# Edits to a minibinder against a Flavobacteriales four-helix bundle protein

The starting design was an 87-residue, three-helix minibinder that rested mainly on its third helix, against a four-helix bundle protein from Flavobacteriales.

Target sequence: MGLVYDLNLWKEAHQLVLEVYKTVDKFPKSEIFALSSQMKRCAVSVTANIVEGYKKQTKAHQIHFYNISDTSLEELKYYFILSKDLNYITEEEYKILISKSEEVGKMITGYIKHIKSK

Starting design: GELSAEERDRRLARGFARRWADMLTDQIAGLDDPRIRRFFEREREKFLEAFENEDLTLAAAKALERRFFRELARVHLDVLLDGEDDQ

Helix 3 of the binder ran along a largely nonpolar strip of the target that included Tyr21, Val44, Trp10 and Val51. Helix 1 met the target's Phe33 and Arg41, and the following loop lay against its Glu52 and Lys56. Structures and the effects of edits were all inferred by computation, not measured.

## His76Glu

Binder His76, in helix 3, hydrogen-bonded to target Trp10 and packed against that residue, Thr47 and Val51. Glutamate was expected to reduce affinity sharply relative to the starting design. The mutant had no reliable docked position, probably because a charge had replaced a ring in a mostly nonpolar site.

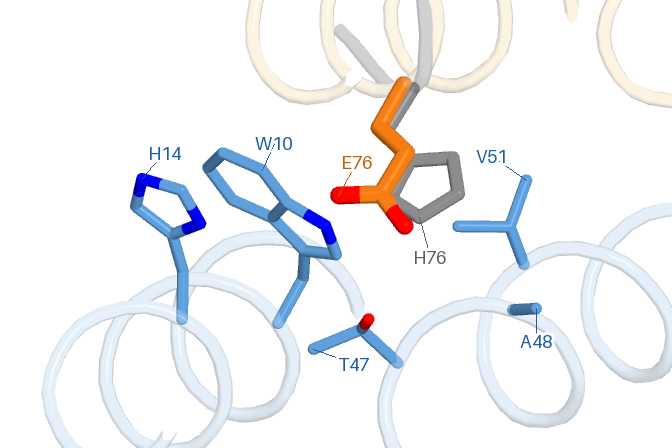
His76Glu overlaid on the earlier pose, with the old side chain gray, the new one orange, and target residues including Trp10, Thr47 and Val51 blue. The close-ups each come from a single predicted structure, whose polar contacts are dashed; the text goes by what most predictions agree on, which may be fewer bonds.

## Leu12Phe

In helix 1, binder Leu12 lay against target Phe33. A reduction in affinity was expected from phenylalanine. Yet the ring reached target Lys29 and Ile32 as well as Phe33, and binder Asp9 gained a salt bridge to Lys29. The added contacts did not explain the loss.

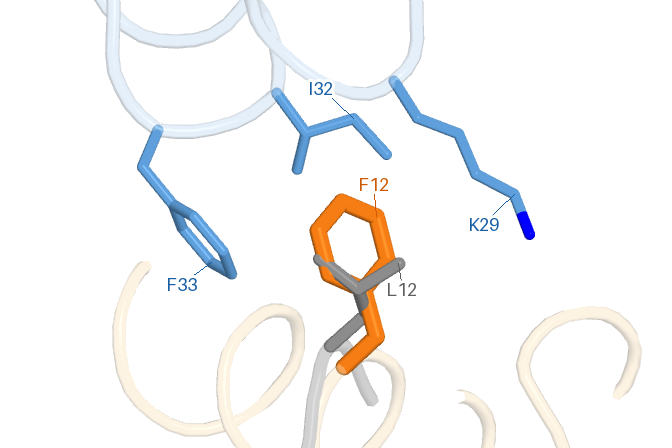
Leu12Phe beside target Lys29, Ile32 and Phe33.

## Arg19Leu

Binder Arg19, also in helix 1, touched target Phe33 and Ser37 and hydrogen-bonded to the serine. Leucine was expected to leave affinity essentially unchanged and was not kept. It touched both residues without the hydrogen bond, suggesting that the bond contributed little. Elsewhere, binder Leu80 lost contact with target Val51.

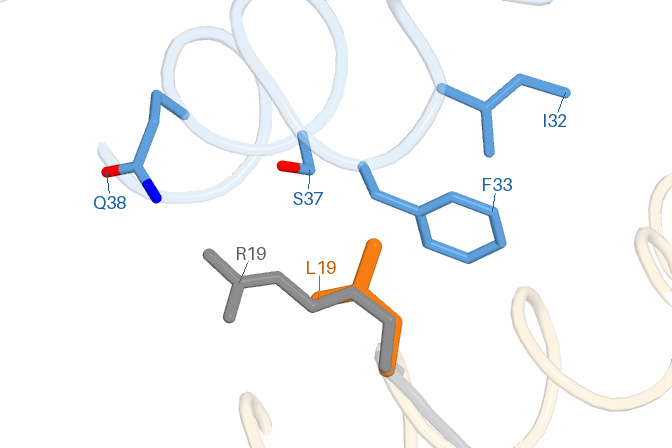
Arg19Leu near target Phe33 and Ser37.

## Ala73Pro

Binder Ala73 sat in helix 3 against target Trp10 and His14. Proline was expected to enhance affinity, and this mutant became the running best. The same partners were retained, while binder Arg66 lost contact with target Tyr21. Proline usually disturbs helices, and the contacts left the gain unexplained, although its compact ring may have fitted the aromatic surface well.

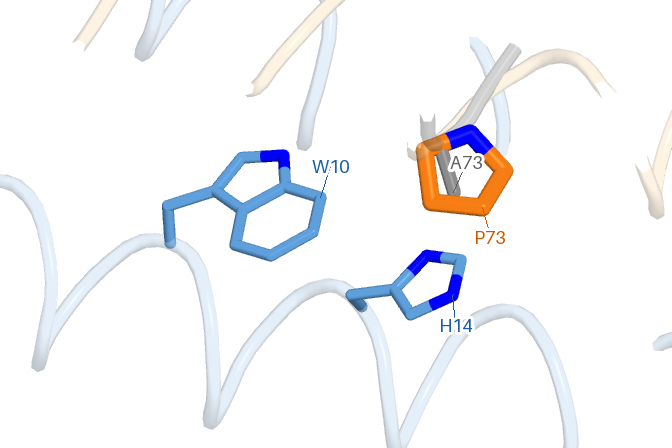
Ala73Pro against target Trp10 and His14.

## His76Glu

With Pro73 in place, binder His76 still contacted target Trp10, Thr47 and Val51. Its replacement was expected to reduce affinity greatly. No dependable complex emerged, so the nearby proline evidently did not compensate for the missing histidine.

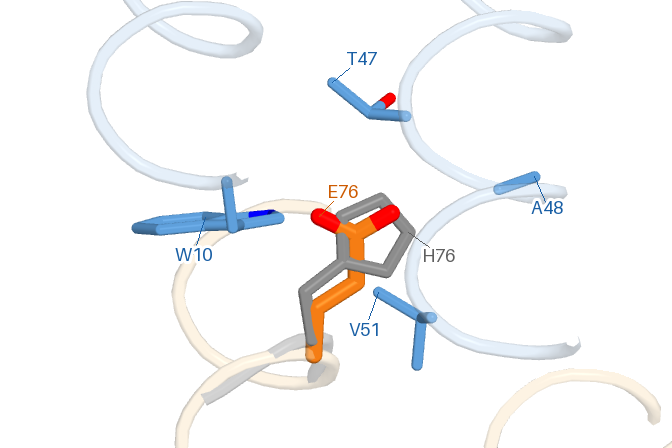
His76Glu on the earlier pose, among target Trp10, Thr47, Ala48 and Val51.

## Asp32His

Binder Asp32, in the loop after helix 1, formed a salt bridge with target Lys56 and a backbone hydrogen bond to target Glu52, whose like charge lay close. Histidine was expected to reduce affinity. It kept the backbone bond and reached target Phe65, but the salt bridge disappeared, as did the contact between binder Val79 and target Lys55. Pairing with Lys56 apparently mattered more than relieving repulsion from Glu52.

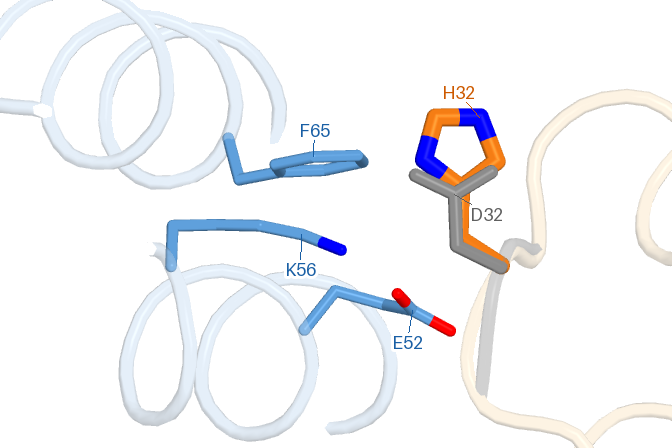
Asp32His with target Glu52, Lys56 and Phe65.

## Ile36Ser/Phe69His

Binder Ile36, in helix 2, packed against target Val51, while binder Phe69, in helix 3, covered target Val17, Tyr21 and Val44. Together the edits were expected to reduce affinity severely, and the mutant could not be placed with confidence. Both put polar groups against hydrophobic surface, a plausible cause, but their effects could not be separated.

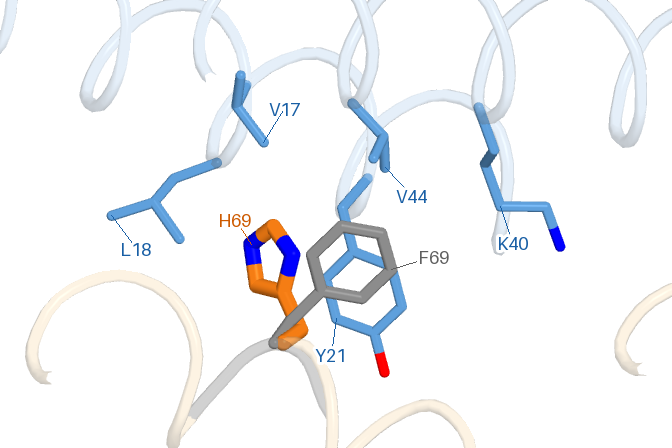
Phe69His overlaid on the earlier pose, near target Val17, Tyr21 and Val44.

## Gly15Glu/Leu31Phe

Binder Gly15, in helix 1, only grazed target Phe33, and binder Leu31, in the loop, rested on target Glu52. The pair was expected to enhance affinity and joined Pro73 in the running best. Glu15 packed against Phe33, and Phe31 spanned target Ala48 and Glu52. Binder Phe16, Ile36 and Glu65 gained interactions with target Phe33, Glu52 and Tyr21, respectively, though binder Arg19 lost a hydrogen bond to the Phe33 backbone. Fuller packing may have helped, but neither edit was tested alone.

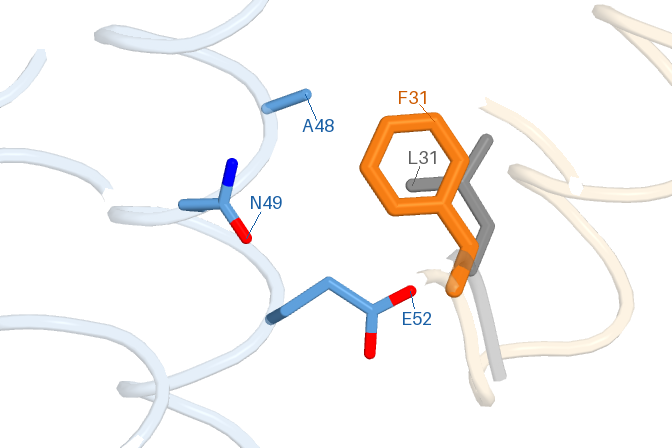
Leu31Phe beside target Ala48, Asn49 and Glu52.

## His76Glu

In the design carrying Glu15, Phe31 and Pro73, binder His76 retained its hydrogen bond to target Trp10 and its packing with Thr47 and Val51. Glutamate was again expected to reduce affinity steeply. The binding mode became uncertain, suggesting that extra packing elsewhere could not offset a carboxylate here.

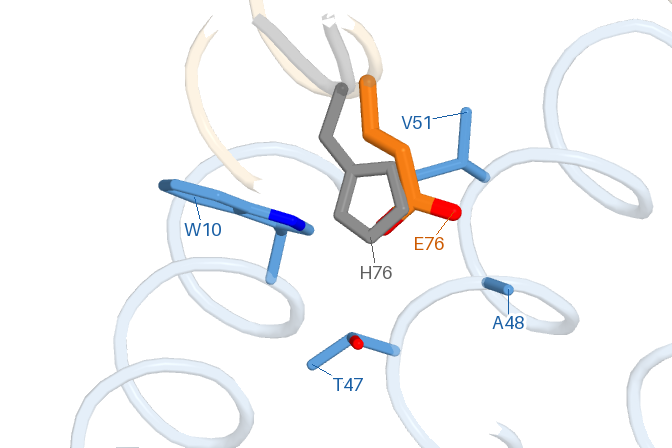
His76Glu superimposed on the earlier pose, with target Trp10, Thr47 and Val51.

## Leu81Tyr

Binder Leu81, late in helix 3, had no persistent target contact in the running best. No appreciable change in affinity was expected from tyrosine, and leucine stayed. The ring only brushed target Leu7, consistent with a peripheral position. Binder Asp32 and Val79 lost packing with target Lys56 and Lys55, respectively, at no evident cost.

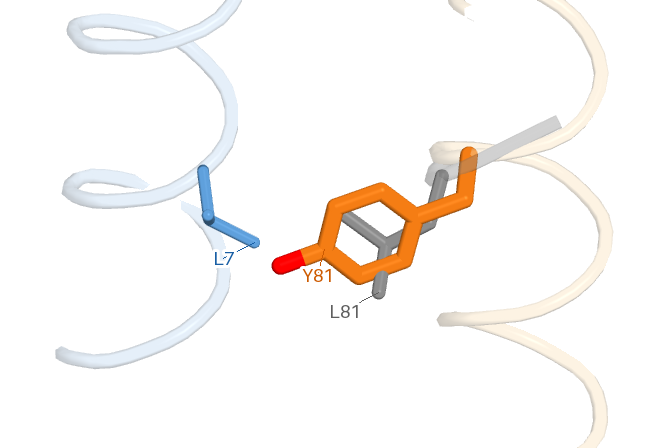
Leu81Tyr near target Leu7.

## Gly30Ala/Asp33Asn

Binder Gly30 ended helix 1, scarcely touching target Phe65, and binder Asp33, in the loop, made a backbone hydrogen bond to target Glu52. This mutant was expected to reduce affinity. Both contacts survived, but binder Gln27 lost its hydrogen bond to the backbone of target Arg41, and binder Asp32 stopped packing against target Lys56. Either edit might have shifted the turn.

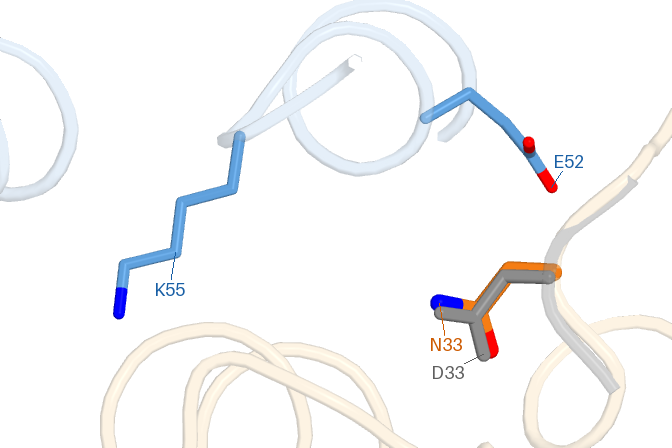
Asp33Asn with target Glu52 and Lys55.

## Val79Leu

In helix 3, binder Val79 lay against target Val51 and Lys55. Lengthening it to leucine was expected to reduce affinity. Leu79 kept Val51 but traded packing against Lys55 for a backbone hydrogen bond, while binder Leu72 gained contact with target Val44. The shorter valine may have fitted better, though the contacts were inconclusive.

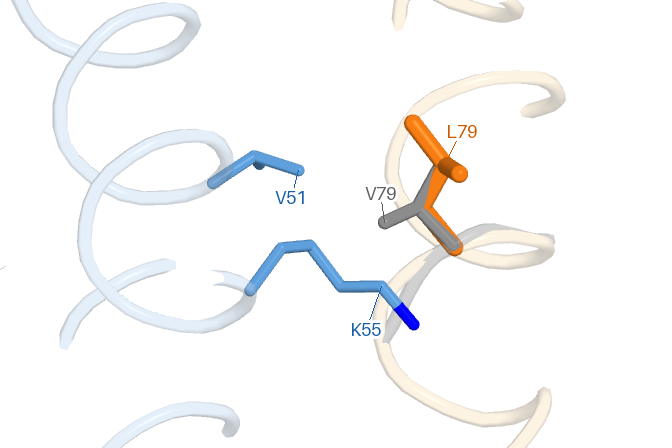
Val79Leu against target Val51 and Lys55.

## Arg66Asn

Binder Arg66, in helix 3, rested against target Tyr21 in the running best. Asparagine was expected to reduce affinity. It hardly reached the tyrosine, suggesting that arginine's long side chain had usefully covered the ring.

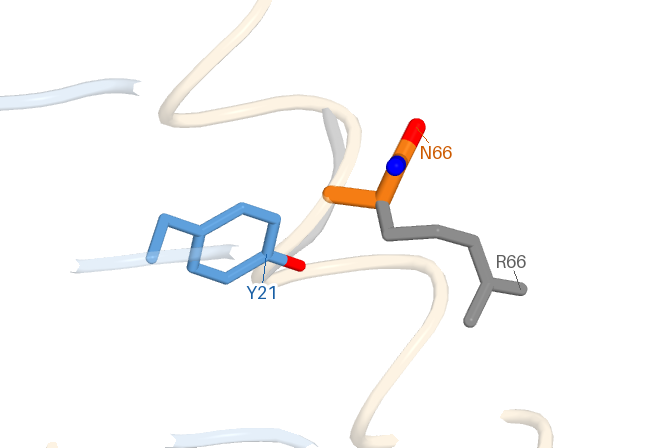
Arg66Asn beside target Tyr21.

## Asp85Gln

Binder Asp85, in the C-terminal tail, made no lasting contact with the target. Affinity was expected to stay about the same with glutamine, which was not carried forward. Gln85 also stayed clear of the target, plausibly explaining the tolerance, although binder Leu80 gained contact with target Leu7.

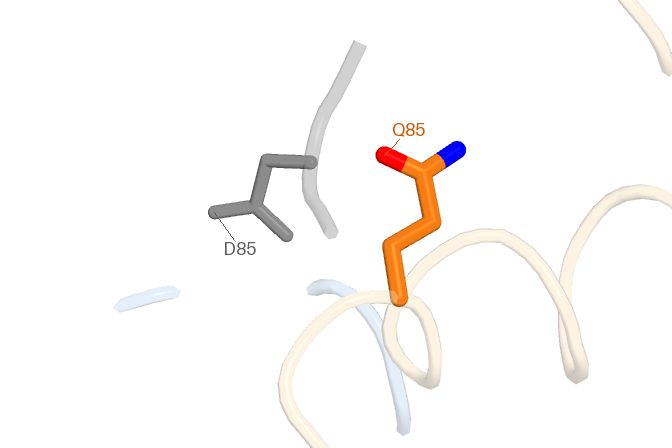
Asp85Gln with the old binder laid onto the new pose and no target residue close enough to draw.

## Leu58Tyr

Binder Leu58, early in helix 3, made only glancing contact with target Ile32. Tyrosine was expected to enhance affinity and entered the running best. Its own contact remained marginal, but binder Leu12 now packed against Ile32, and binder Lys62 moved near the like charge of target Lys40. The benefit may have been indirect, through a small repositioning of helix 1.

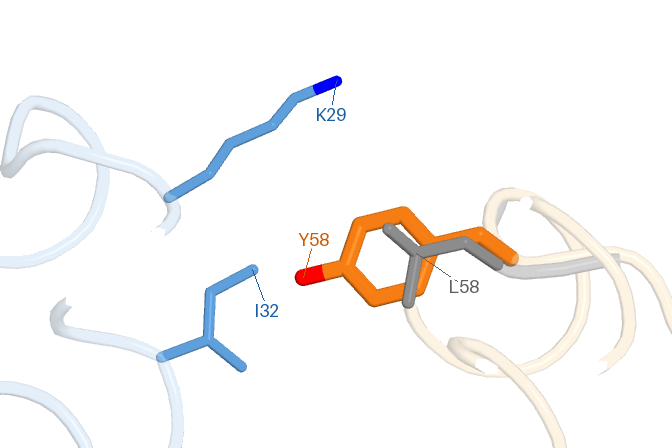
Leu58Tyr near target Lys29 and Ile32.

## Leu12Arg

Binder Leu12 now contacted both Ile32 and Phe33 of the target. A large reduction in affinity was expected from arginine, and no credible pose was obtained. A positive charge probably suited neither this hydrophobic patch nor the nearby target Lys29. Since phenylalanine had also fared worse, the site seemed to prefer a moderately sized aliphatic residue.

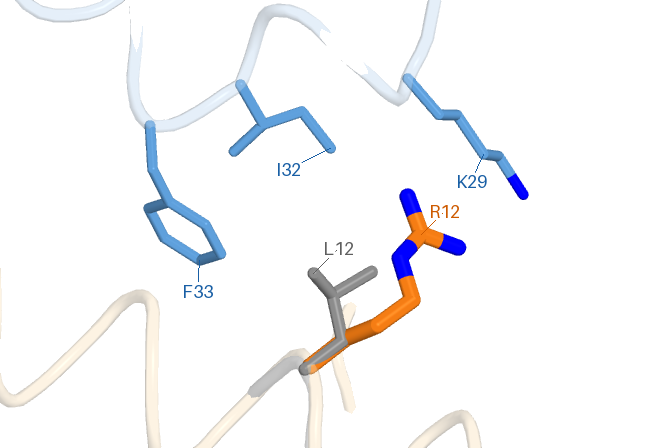
Leu12Arg overlaid on the earlier pose, by target Lys29, Ile32 and Phe33.

## Asp32Glu/Glu65Arg

Binder Asp32 paired with target Lys56. Binder Glu65, in helix 3, formed a salt bridge with target Lys40 and a hydrogen bond with target Tyr21. The double mutant was expected to reduce affinity drastically, and its placement was unreliable. Reversing the charge opposite Lys40 was a plausible cause, but lengthening residue 32 beside target Glu52 could also have contributed.

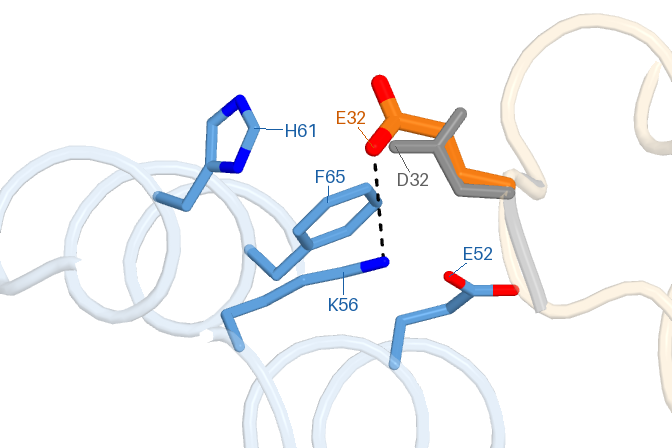
Asp32Glu with target Glu52, Lys56, His61 and Phe65.

## The final design and what the target favored

The best design overall carried Gly15Glu/Leu31Phe/Leu58Tyr/Ala73Pro. Its interface was confidently modelled, and it was expected to have much higher affinity than the starting design.

Final design: GELSAEERDRRLAREFARRWADMLTDQIAGFDDPRIRRFFEREREKFLEAFENEDLTYAAAKALERRFFRELPRVHLDVLLDGEDDQ

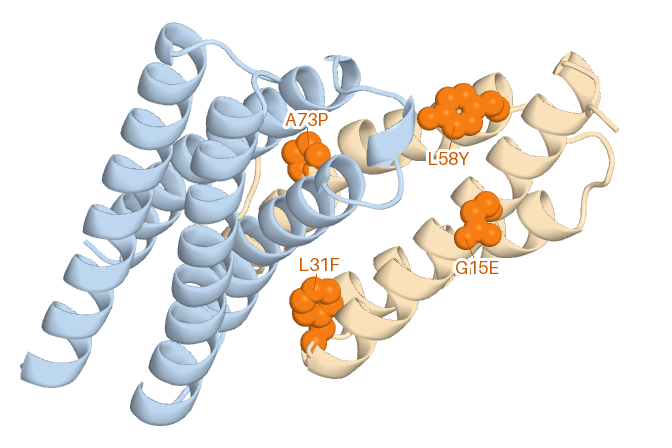
The whole final complex, with the target pale blue, the binder pale orange and side chains differing from the start as orange spheres.

The predictions favored a largely nonpolar binder face along the target's helices. Binder His76 supplied a hydrogen-bonding ring at target Trp10, beside a compact Pro73 and a short, branched Val79. Hydrophobic Phe69 and Ile36 covered target valines, though they were tested only together. At the target's Ile32/Phe33 patch, leucine was preferred at binder position 12, with tyrosine nearby at 58. Glu15 and Phe31 jointly extended the packing.

Among polar residues, the predictions favored a long side chain at binder position 66 over target Tyr21, aspartate at 32 opposite target Lys56 and, less certainly, glutamate at 65 opposite target Lys40. Binder positions 19, 81 and 85 tolerated the replacements tried. The predictions argued against charge at binder positions 12 and 76, extra bulk at 12 and 79, making 36 and 69 polar together, and disrupting the salt bridges to the target's lysines.